# Mutating an antibody against a bacterial glucosyltransferase

A glutamine on a helix rich in acidic side chains marks this site on the target, poly(glycerol-phosphate) alpha-glucosyltransferase from Lactobacillaceae. The binder is an antibody Fv. Every structure and binding outcome here comes from computation, not experiment.

Target: MLVDFPNLAKKIVTIPVGGVQDVRQKLVPKAHADFKLVTISRLAEEKHIDLIIKAVINLHQAGKKVSLDIYGAGGEEKKLKKIIDESKAESYIELKGLTHHADQVYPKYDAFVSASFSEGFGLTYIEALNAGLPVVTFKARFGAMEMIEDGVNGFLMDFKREDTDYNVSQLEVGIEKLMNTDIATMEDAILQSVDKFRDSVIADKWRKLIDEL

Starting design: VH: DVQLQESGPSLVKPSQTLSLTCSVTGDLRKVYSLSWIRKFPGNRLEYMGFVNSRGETYYNPSLKSRISITRDTSKNQYYLDLNSVTTEDTATYYCANTNLEYWGQGTLVTVSA VL: DIVLTQSPATLSVTPGNSVSLSCRASQSVDKILHWYQQKSHESPRLLIKYASRLASGIPSRFSGSGSGTDFTLSINSVETEDFGMYFCQQSFKRPTTFGGGTKLEIK

A model of the two together, with the target as the first chain:
Amino acid sequence: MLVDFPNLAKKIVTIPVGGVQDVRQKLVPKAHADFKLVTISRLAEEKHIDLIIKAVINLHQAGKKVSLDIYGAGGEEKKLKKIIDESKAESYIELKGLTHHADQVYPKYDAFVSASFSEGFGLTYIEALNAGLPVVTFKARFGAMEMIEDGVNGFLMDFKREDTDYNVSQLEVGIEKLMNTDIATMEDAILQSVDKFRDSVIADKWRKLIDEL
Amino acid sequence: DVQLQESGPSLVKPSQTLSLTCSVTGDLRKVYSLSWIRKFPGNRLEYMGFVNSRGETYYNPSLKSRISITRDTSKNQYYLDLNSVTTEDTATYYCANTNLEYWGQGTLVTVSA
Amino acid sequence: DIVLTQSPATLSVTPGNSVSLSCRASQSVDKILHWYQQKSHESPRLLIKYASRLASGIPSRFSGSGSGTDFTLSINSVETEDFGMYFCQQSFKRPTTFGGGTKLEIK
Repeated sequence: MLVDFPNLAKKIVTIPVGGVQDVRQKLVPKAHADFKLVTISRLAEEKHIDLIIKAVINLHQAGKKVSLDIYGAGGEEKKLKKIIDESKAESYIELKGLTHHADQVYPKYDAFVSASFSEGFGLTYIEALNAGLPVVTFKARFGAMEMIEDGVNGFLMDFKREDTDYNVSQLEVGIEKLMNTDIATMEDAILQSVDKFRDSVIADKWRKLIDEL
Repeated sequence: DVQLQESGPSLVKPSQTLSLTCSVTGDLRKVYSLSWIRKFPGNRLEYMGFVNSRGETYYNPSLKSRISITRDTSKNQYYLDLNSVTTEDTATYYCANTNLEYWGQGTLVTVSA
Repeated sequence: DIVLTQSPATLSVTPGNSVSLSCRASQSVDKILHWYQQKSHESPRLLIKYASRLASGIPSRFSGSGSGTDFTLSINSVETEDFGMYFCQQSFKRPTTFGGGTKLEIK
């Protein structure tokens, strides 16, 4: 959003839209054996949750200690449940239904995963990052490309719109990169990457602009 | 700007507990998680462990039974306790944020009878 | 533990010349490898992060390259302020480990 003040004609300031709470989160320590993935979205075809499920199935079948919880609702729910059931993956992949408290969900997990080929503002990426979670997602235009810095706060994977097997394999690579990375050392970078979207930072930018008048 | 500063005793006797404090001032958004690192005589660096923004800890297995890292978020202070020290624990001790970008100045701790 | 082996242990150079410092990991660390400078009586200073990304405030004469197991720190036209110790550090797998260091000294 651009704010233009006529008495500041040569001084144009861009202030990002706020969207996250500016609160250091106090959490219980995590103590779990599996690498716990989460995704939170509408269960719609364009979110490609089925690709995420297939990638996690493949990793688990290769002996990796990984699990996935899926929050949301939508038209794809029966298809996704069928994929999980047919692969007998119910013990490590779960459809959790809707949540109204994503802020209480994210802290239970090690990383966030998304498979959208296109994403607008990417509010879910910001929410996951604000909870200290690295993100694995595709190099989707706008949100992912603006929010995720490859190797710093997550991993951006290539995709081919018409090649399902390639896309599944890319998600496997990205998830395995996270599993092999000491994600605790990424936490400062993850949290710093969303500083500009915090409400207190936005308020401070407005305060500074007003003070300069 | 963020400042990290270690404080504590410069001399500790063998078998005692080495206790250090890291005070964080300035831009606190540069330090969500805090690590301790030490440098031995001869320039060998050893990562000791961290406490993250969620209160979770990690300790280097070489120190697991002897190390404790804690924090007081109201004071913006972080603490290192190293139990049962020997002369081999003589080192310069640093605190740093966990991506190791911002470091304290370091404090030399000598373990001697 | 992932062992980082730095070579050479000591590198003597005349100011104005260029140098390269090596860091070899005992197993792949992808590009999760960082470089630090430490002068006498100072804290480590981050130079290069993620193998090739210049840290904030670091002169452009410093650069990094590599991935997997073999990494290089390059200093183009060494200045007198560059002399000191250089360490590589990986955070790919726990525990985080450091190389043994390369001392850069005046020839």

HC and LC mark the binder's heavy and light chains, and other residues belong to the target. Numbering is sequential along each chain. The parent is the best design so far.

## LC K93S/R94K

LC K93 grazes target N180 and D182, while LC R94 forms a salt bridge with D182. What happens with serine and lysine in their places?

Result: The predicted effect is negative, and the mutant cannot be placed reliably on the target. Lysine keeps the charge at LC 94, so arginine's shape or the loss of LC K93 may matter.

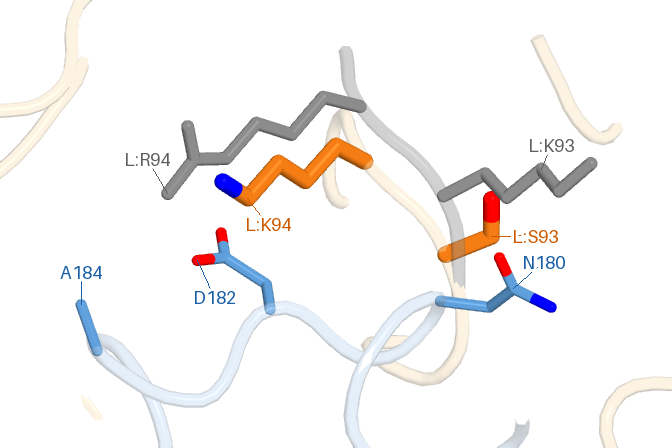
LC K93S/R94K near target N180, D182 and A184, with old side chains gray, new ones orange and target residues blue. Only one of the repeated predictions is pictured each time, with dashes for its possible hydrogen bonds; the discussion ignores those that don't recur across predictions.

## HC N52D with LC R53K

HC N52 lightly touches target E187, and LC R53 pairs with E149. How do aspartate and lysine compare?

Result: Predicted affinity is about the same, so the parent stays. Lysine preserves the salt bridge, while aspartate sits close to the like charge of E187.

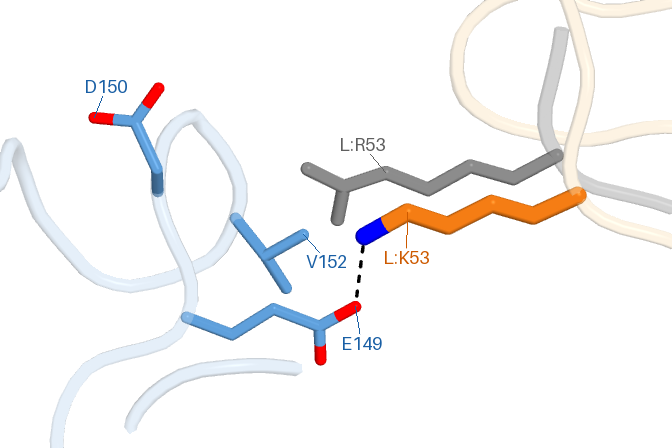
LC R53K beside target E149, D150 and V152.

## LC R53N/R94D

These arginines form salt bridges with target E149 and D182. What if the first becomes neutral and the second acidic?

Result: The pair is expected to reduce affinity, and no dependable pose emerges. Repulsion from D182 or loss of the E149 bridge could be responsible.

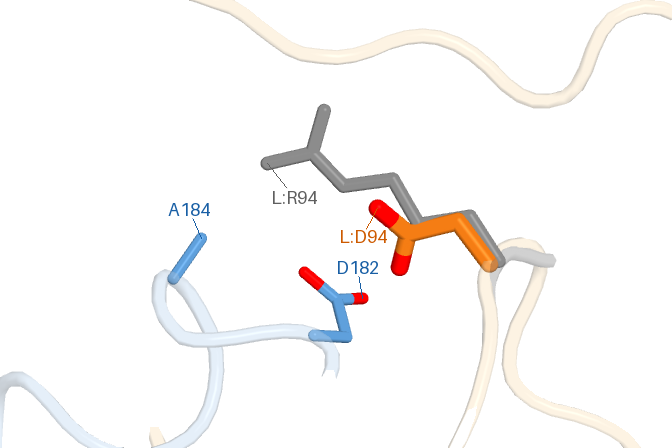
LC R94D overlaid on the parent's pose, near target D182 and A184.

## HC K30I

HC K30 makes a backbone hydrogen bond to target Q192. Does a switch to isoleucine matter?

Result: Yes, the predicted effect is negative, with no convincing binding mode. A side chain that branches next to the backbone may suit this loop poorly.

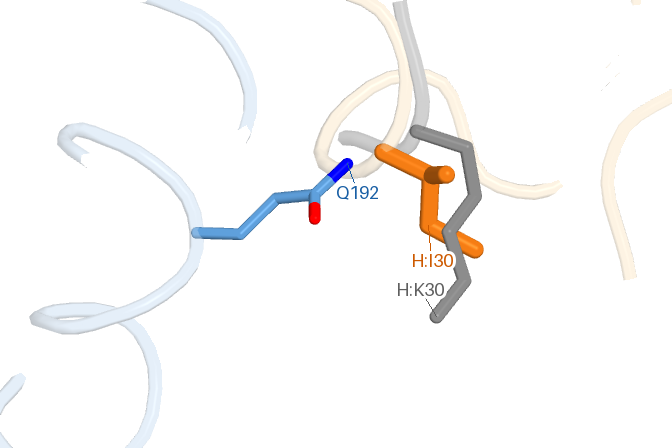
HC K30I next to target Q192.

## LC Y50F

LC Y50 rests against target G151 and V152. What does removing its hydroxyl do?

Result: Affinity is expected to fall, and the pose becomes uncertain. The contacts do not explain this, since phenylalanine keeps the ring.

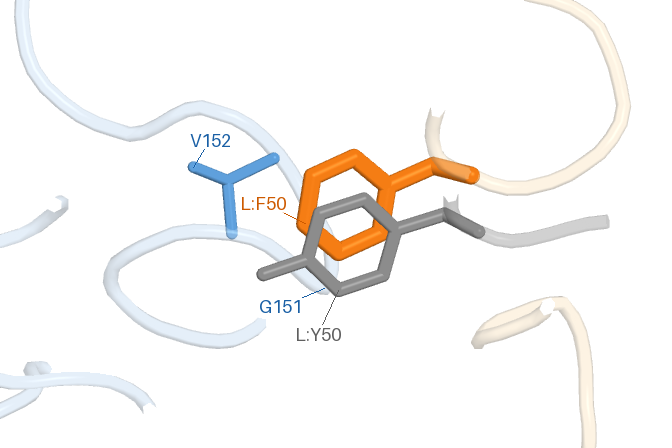
LC Y50F with target G151 and V152.

## HC K30P with LC R53K

The backbone of HC K30 bonds to target Q192, and LC R53 pairs with E149. What comes of proline and lysine here?

Result: The predicted effect is positive, and this mutant becomes the parent. Both interactions survive. HC N97 and HC N99 gain contact with D188, and HC R29 with V201, though LC D30 loses its salt bridge to K177. Proline may steady the loop, but this mutant cannot separate the two mutations.

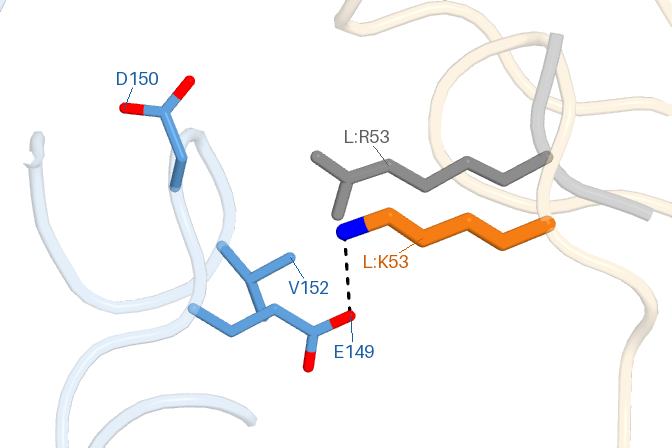
LC R53K alongside target E149, D150 and V152.

## HC R29Y/R54L

HC R29 touches target S200 and V201 and forms a salt bridge with D204. HC R54 lies against target L27, V28 and K30 and bonds to the A131 backbone. How do tyrosine and leucine fare?

Result: They are expected to reduce affinity. Tyrosine reaches D22, R198 and S200, and leucine meets R24 and K26. The D204 bridge and hydrogen bonds to target R24, K30 and A131 disappear, probably outweighing the gains.

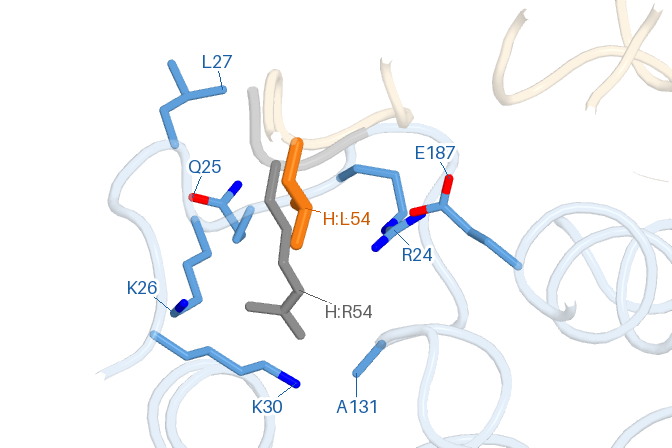
HC R54L among target residues including R24, K26, L27 and A131.

## HC Y32E with LC R94I

HC Y32 nestles against target L191 and Q192 and hydrogen-bonds to D188, D195 and R198. LC R94 pairs with D182. What do glutamate and isoleucine bring?

Result: The predicted effect is strongly negative, and no trustworthy complex appears. Trading a ring for an acid beside D195 is a plausible cause, though isoleucine may contribute.

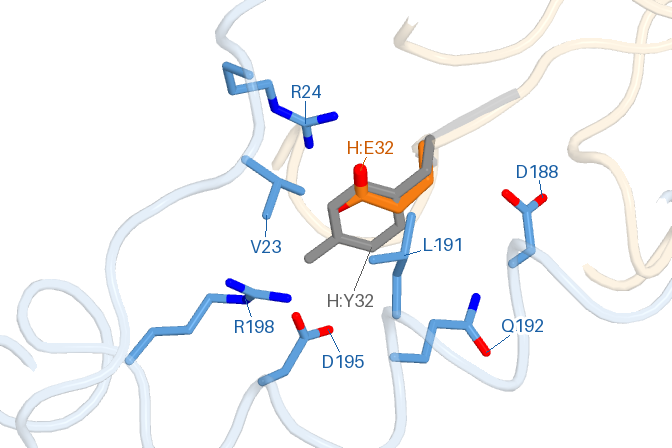
HC Y32E overlaid on the parent's pose, near target L191, Q192, D195 and R198.

## HC P30V

HC P30 holds the backbone hydrogen bond to target Q192. How does valine compare?

Result: Valine is expected to reduce affinity. That bond persists, but HC R29 loses V201, HC Y32 loses R198 and HC N97 loses D188. This suggests that proline helps position the surrounding residues.

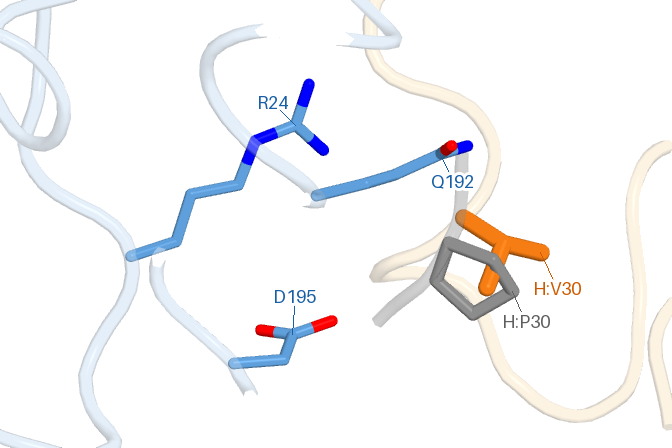
HC P30V with target R24, Q192 and D195.

## HC P30D with LC F92L

HC P30 bonds to target Q192, while LC F92 leans on N180 and shares a backbone hydrogen bond with D182. What follows from aspartate and leucine?

Result: Predicted affinity drops sharply, leaving the binder without a reliable placement. A looser, more acidic HC loop or the missing aromatic ring could be to blame.

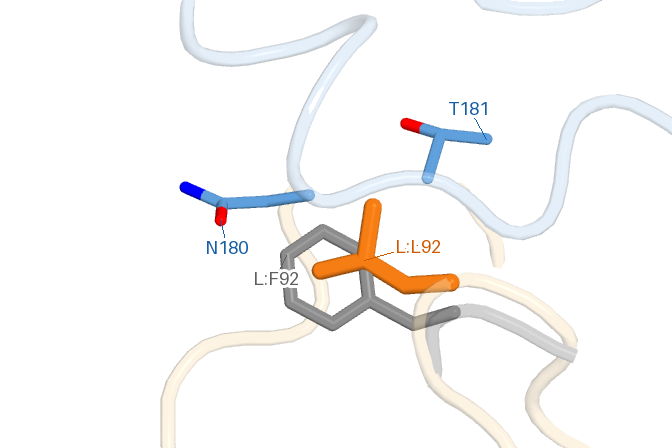
LC F92L beside target N180 and T181.

## HC N52D/N99S

HC N52 contacts target E187, and HC N99 touches D188 and hydrogen-bonds to Q192. What if they become aspartate and serine?

Result: The predicted effect is strongly negative, and the pose is unresolved. Aspartate at HC 52 was tolerated in another background, so serine's shorter reach is a suspect, but repulsion from E187 remains possible.

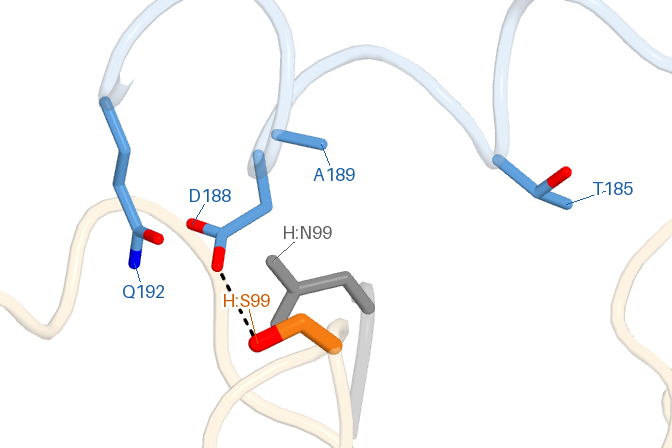
HC N99S near target T185, D188, A189 and Q192.

## LC I32M/R94Y

LC I32 only brushes target G151, while LC R94 has its salt bridge to D182. What do methionine and tyrosine do?

Result: Together they are expected to enhance affinity, and both are carried forward. Methionine meets T181 and tyrosine lies against D182, while HC R54 loses its bond to A131. The new packing may more than repay the lost salt bridge, though neither mutation can be credited alone.

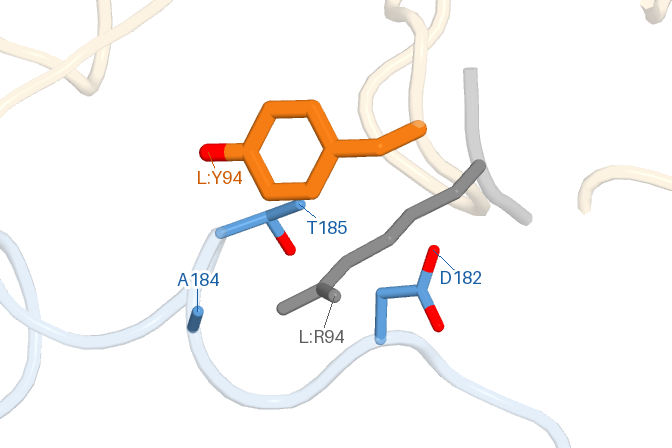
LC R94Y with target D182, A184 and T185.

## HC E101G

HC E101 makes only glancing contact with target Q192. What happens without its side chain?

Result: The predicted effect is positive, giving a new parent. Glycine makes no lasting contact, but the binder shifts: HC L100 meets Q192, HC N99 meets A189 and HC R54 meets K26. HC F50 leaves A184, and backbone bonds to E187 and D188 are lost. Added flexibility or less negative charge near the acidic helix may allow the move.

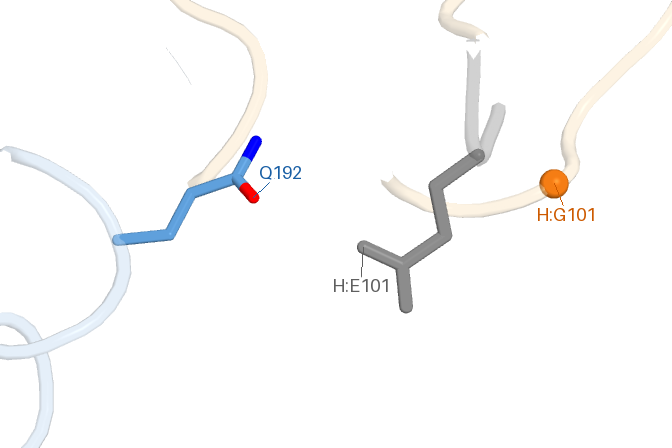
HC E101G near target Q192.

## HC Y32D

HC Y32 sits against target L191 and Q192 and hydrogen-bonds to D195 and R198. What is the effect of aspartate?

Result: It is expected to reduce affinity greatly, and no credible pose remains. Aspartate probably cannot fill the ring's space, and it would bring a like charge toward D195.

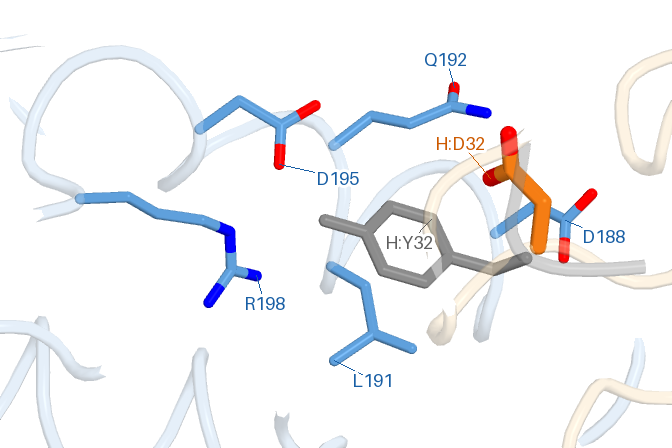
HC Y32D overlaid on the parent's pose, among target D188, L191, Q192, D195 and R198.

## HC L100F with LC Y50W

HC L100 touches target Q192, and LC Y50 touches V152. How do phenylalanine and tryptophan fare?

Result: The predicted effect is strongly negative, with no well-defined complex. Either larger side chain may crowd the interface.

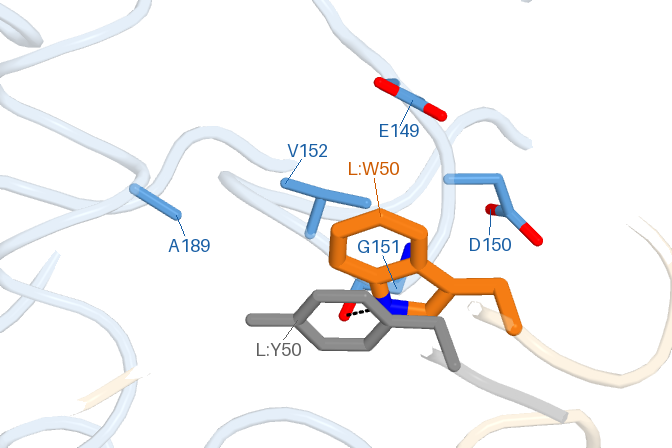
LC Y50W near target E149, D150, G151, V152 and A189.

## What does this target want from a binder?

The best design carries HC K30P/E101G and LC I32M/R53K/R94Y. It is predicted to bind far better than the start, with moderate confidence in its modelled interface.

Final design: VH: DVQLQESGPSLVKPSQTLSLTCSVTGDLRPVYSLSWIRKFPGNRLEYMGFVNSRGETYYNPSLKSRISITRDTSKNQYYLDLNSVTTEDTATYYCANTNLGYWGQGTLVTVSA VL: DIVLTQSPATLSVTPGNSVSLSCRASQSVDKMLHWYQQKSHESPRLLIKYASKLASGIPSRFSGSGSGTDFTLSINSVETEDFGMYFCQQSFKYPTTFGGGTKLEIK

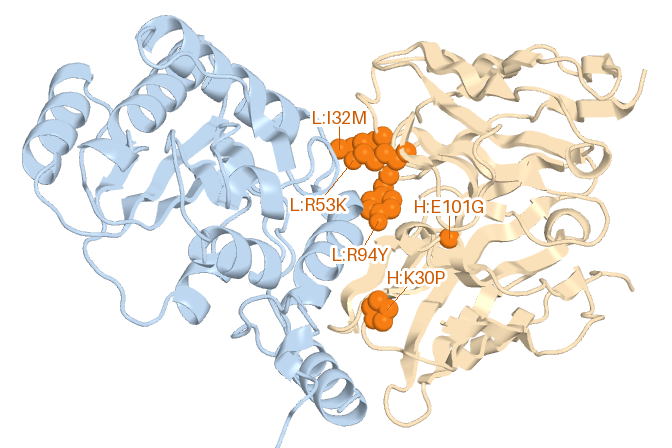
The final complex, with the target pale blue, the binder pale orange and side chains that differ from the start as orange spheres.

Along the target helix, the predictions favor tyrosine at HC 32, which covers L191 and Q192 and bonds to D195 and R198. They also favor proline at HC 30 and glycine at HC 101, probably for loop shape. Asparagines at HC 52, 97 and 99 supply hydrogen bonds to E187, D188 and Q192, while arginines at HC 29 and 54 pair with D204 and E187.

On the LC, the favored set is a positive charge at 53 for target E149, tyrosine at 50 for target V152, and methionine, phenylalanine and tyrosine at 32, 92 and 94 against the target stretch from N180 to M186.

The predictions argue against an acid at HC 32, valine or isoleucine at HC 30, and phenylalanine at LC 50. Paired mutations also caution, less directly, against removing the HC 29 and 54 arginines, shortening HC N99, or enlarging HC L100 and LC Y50.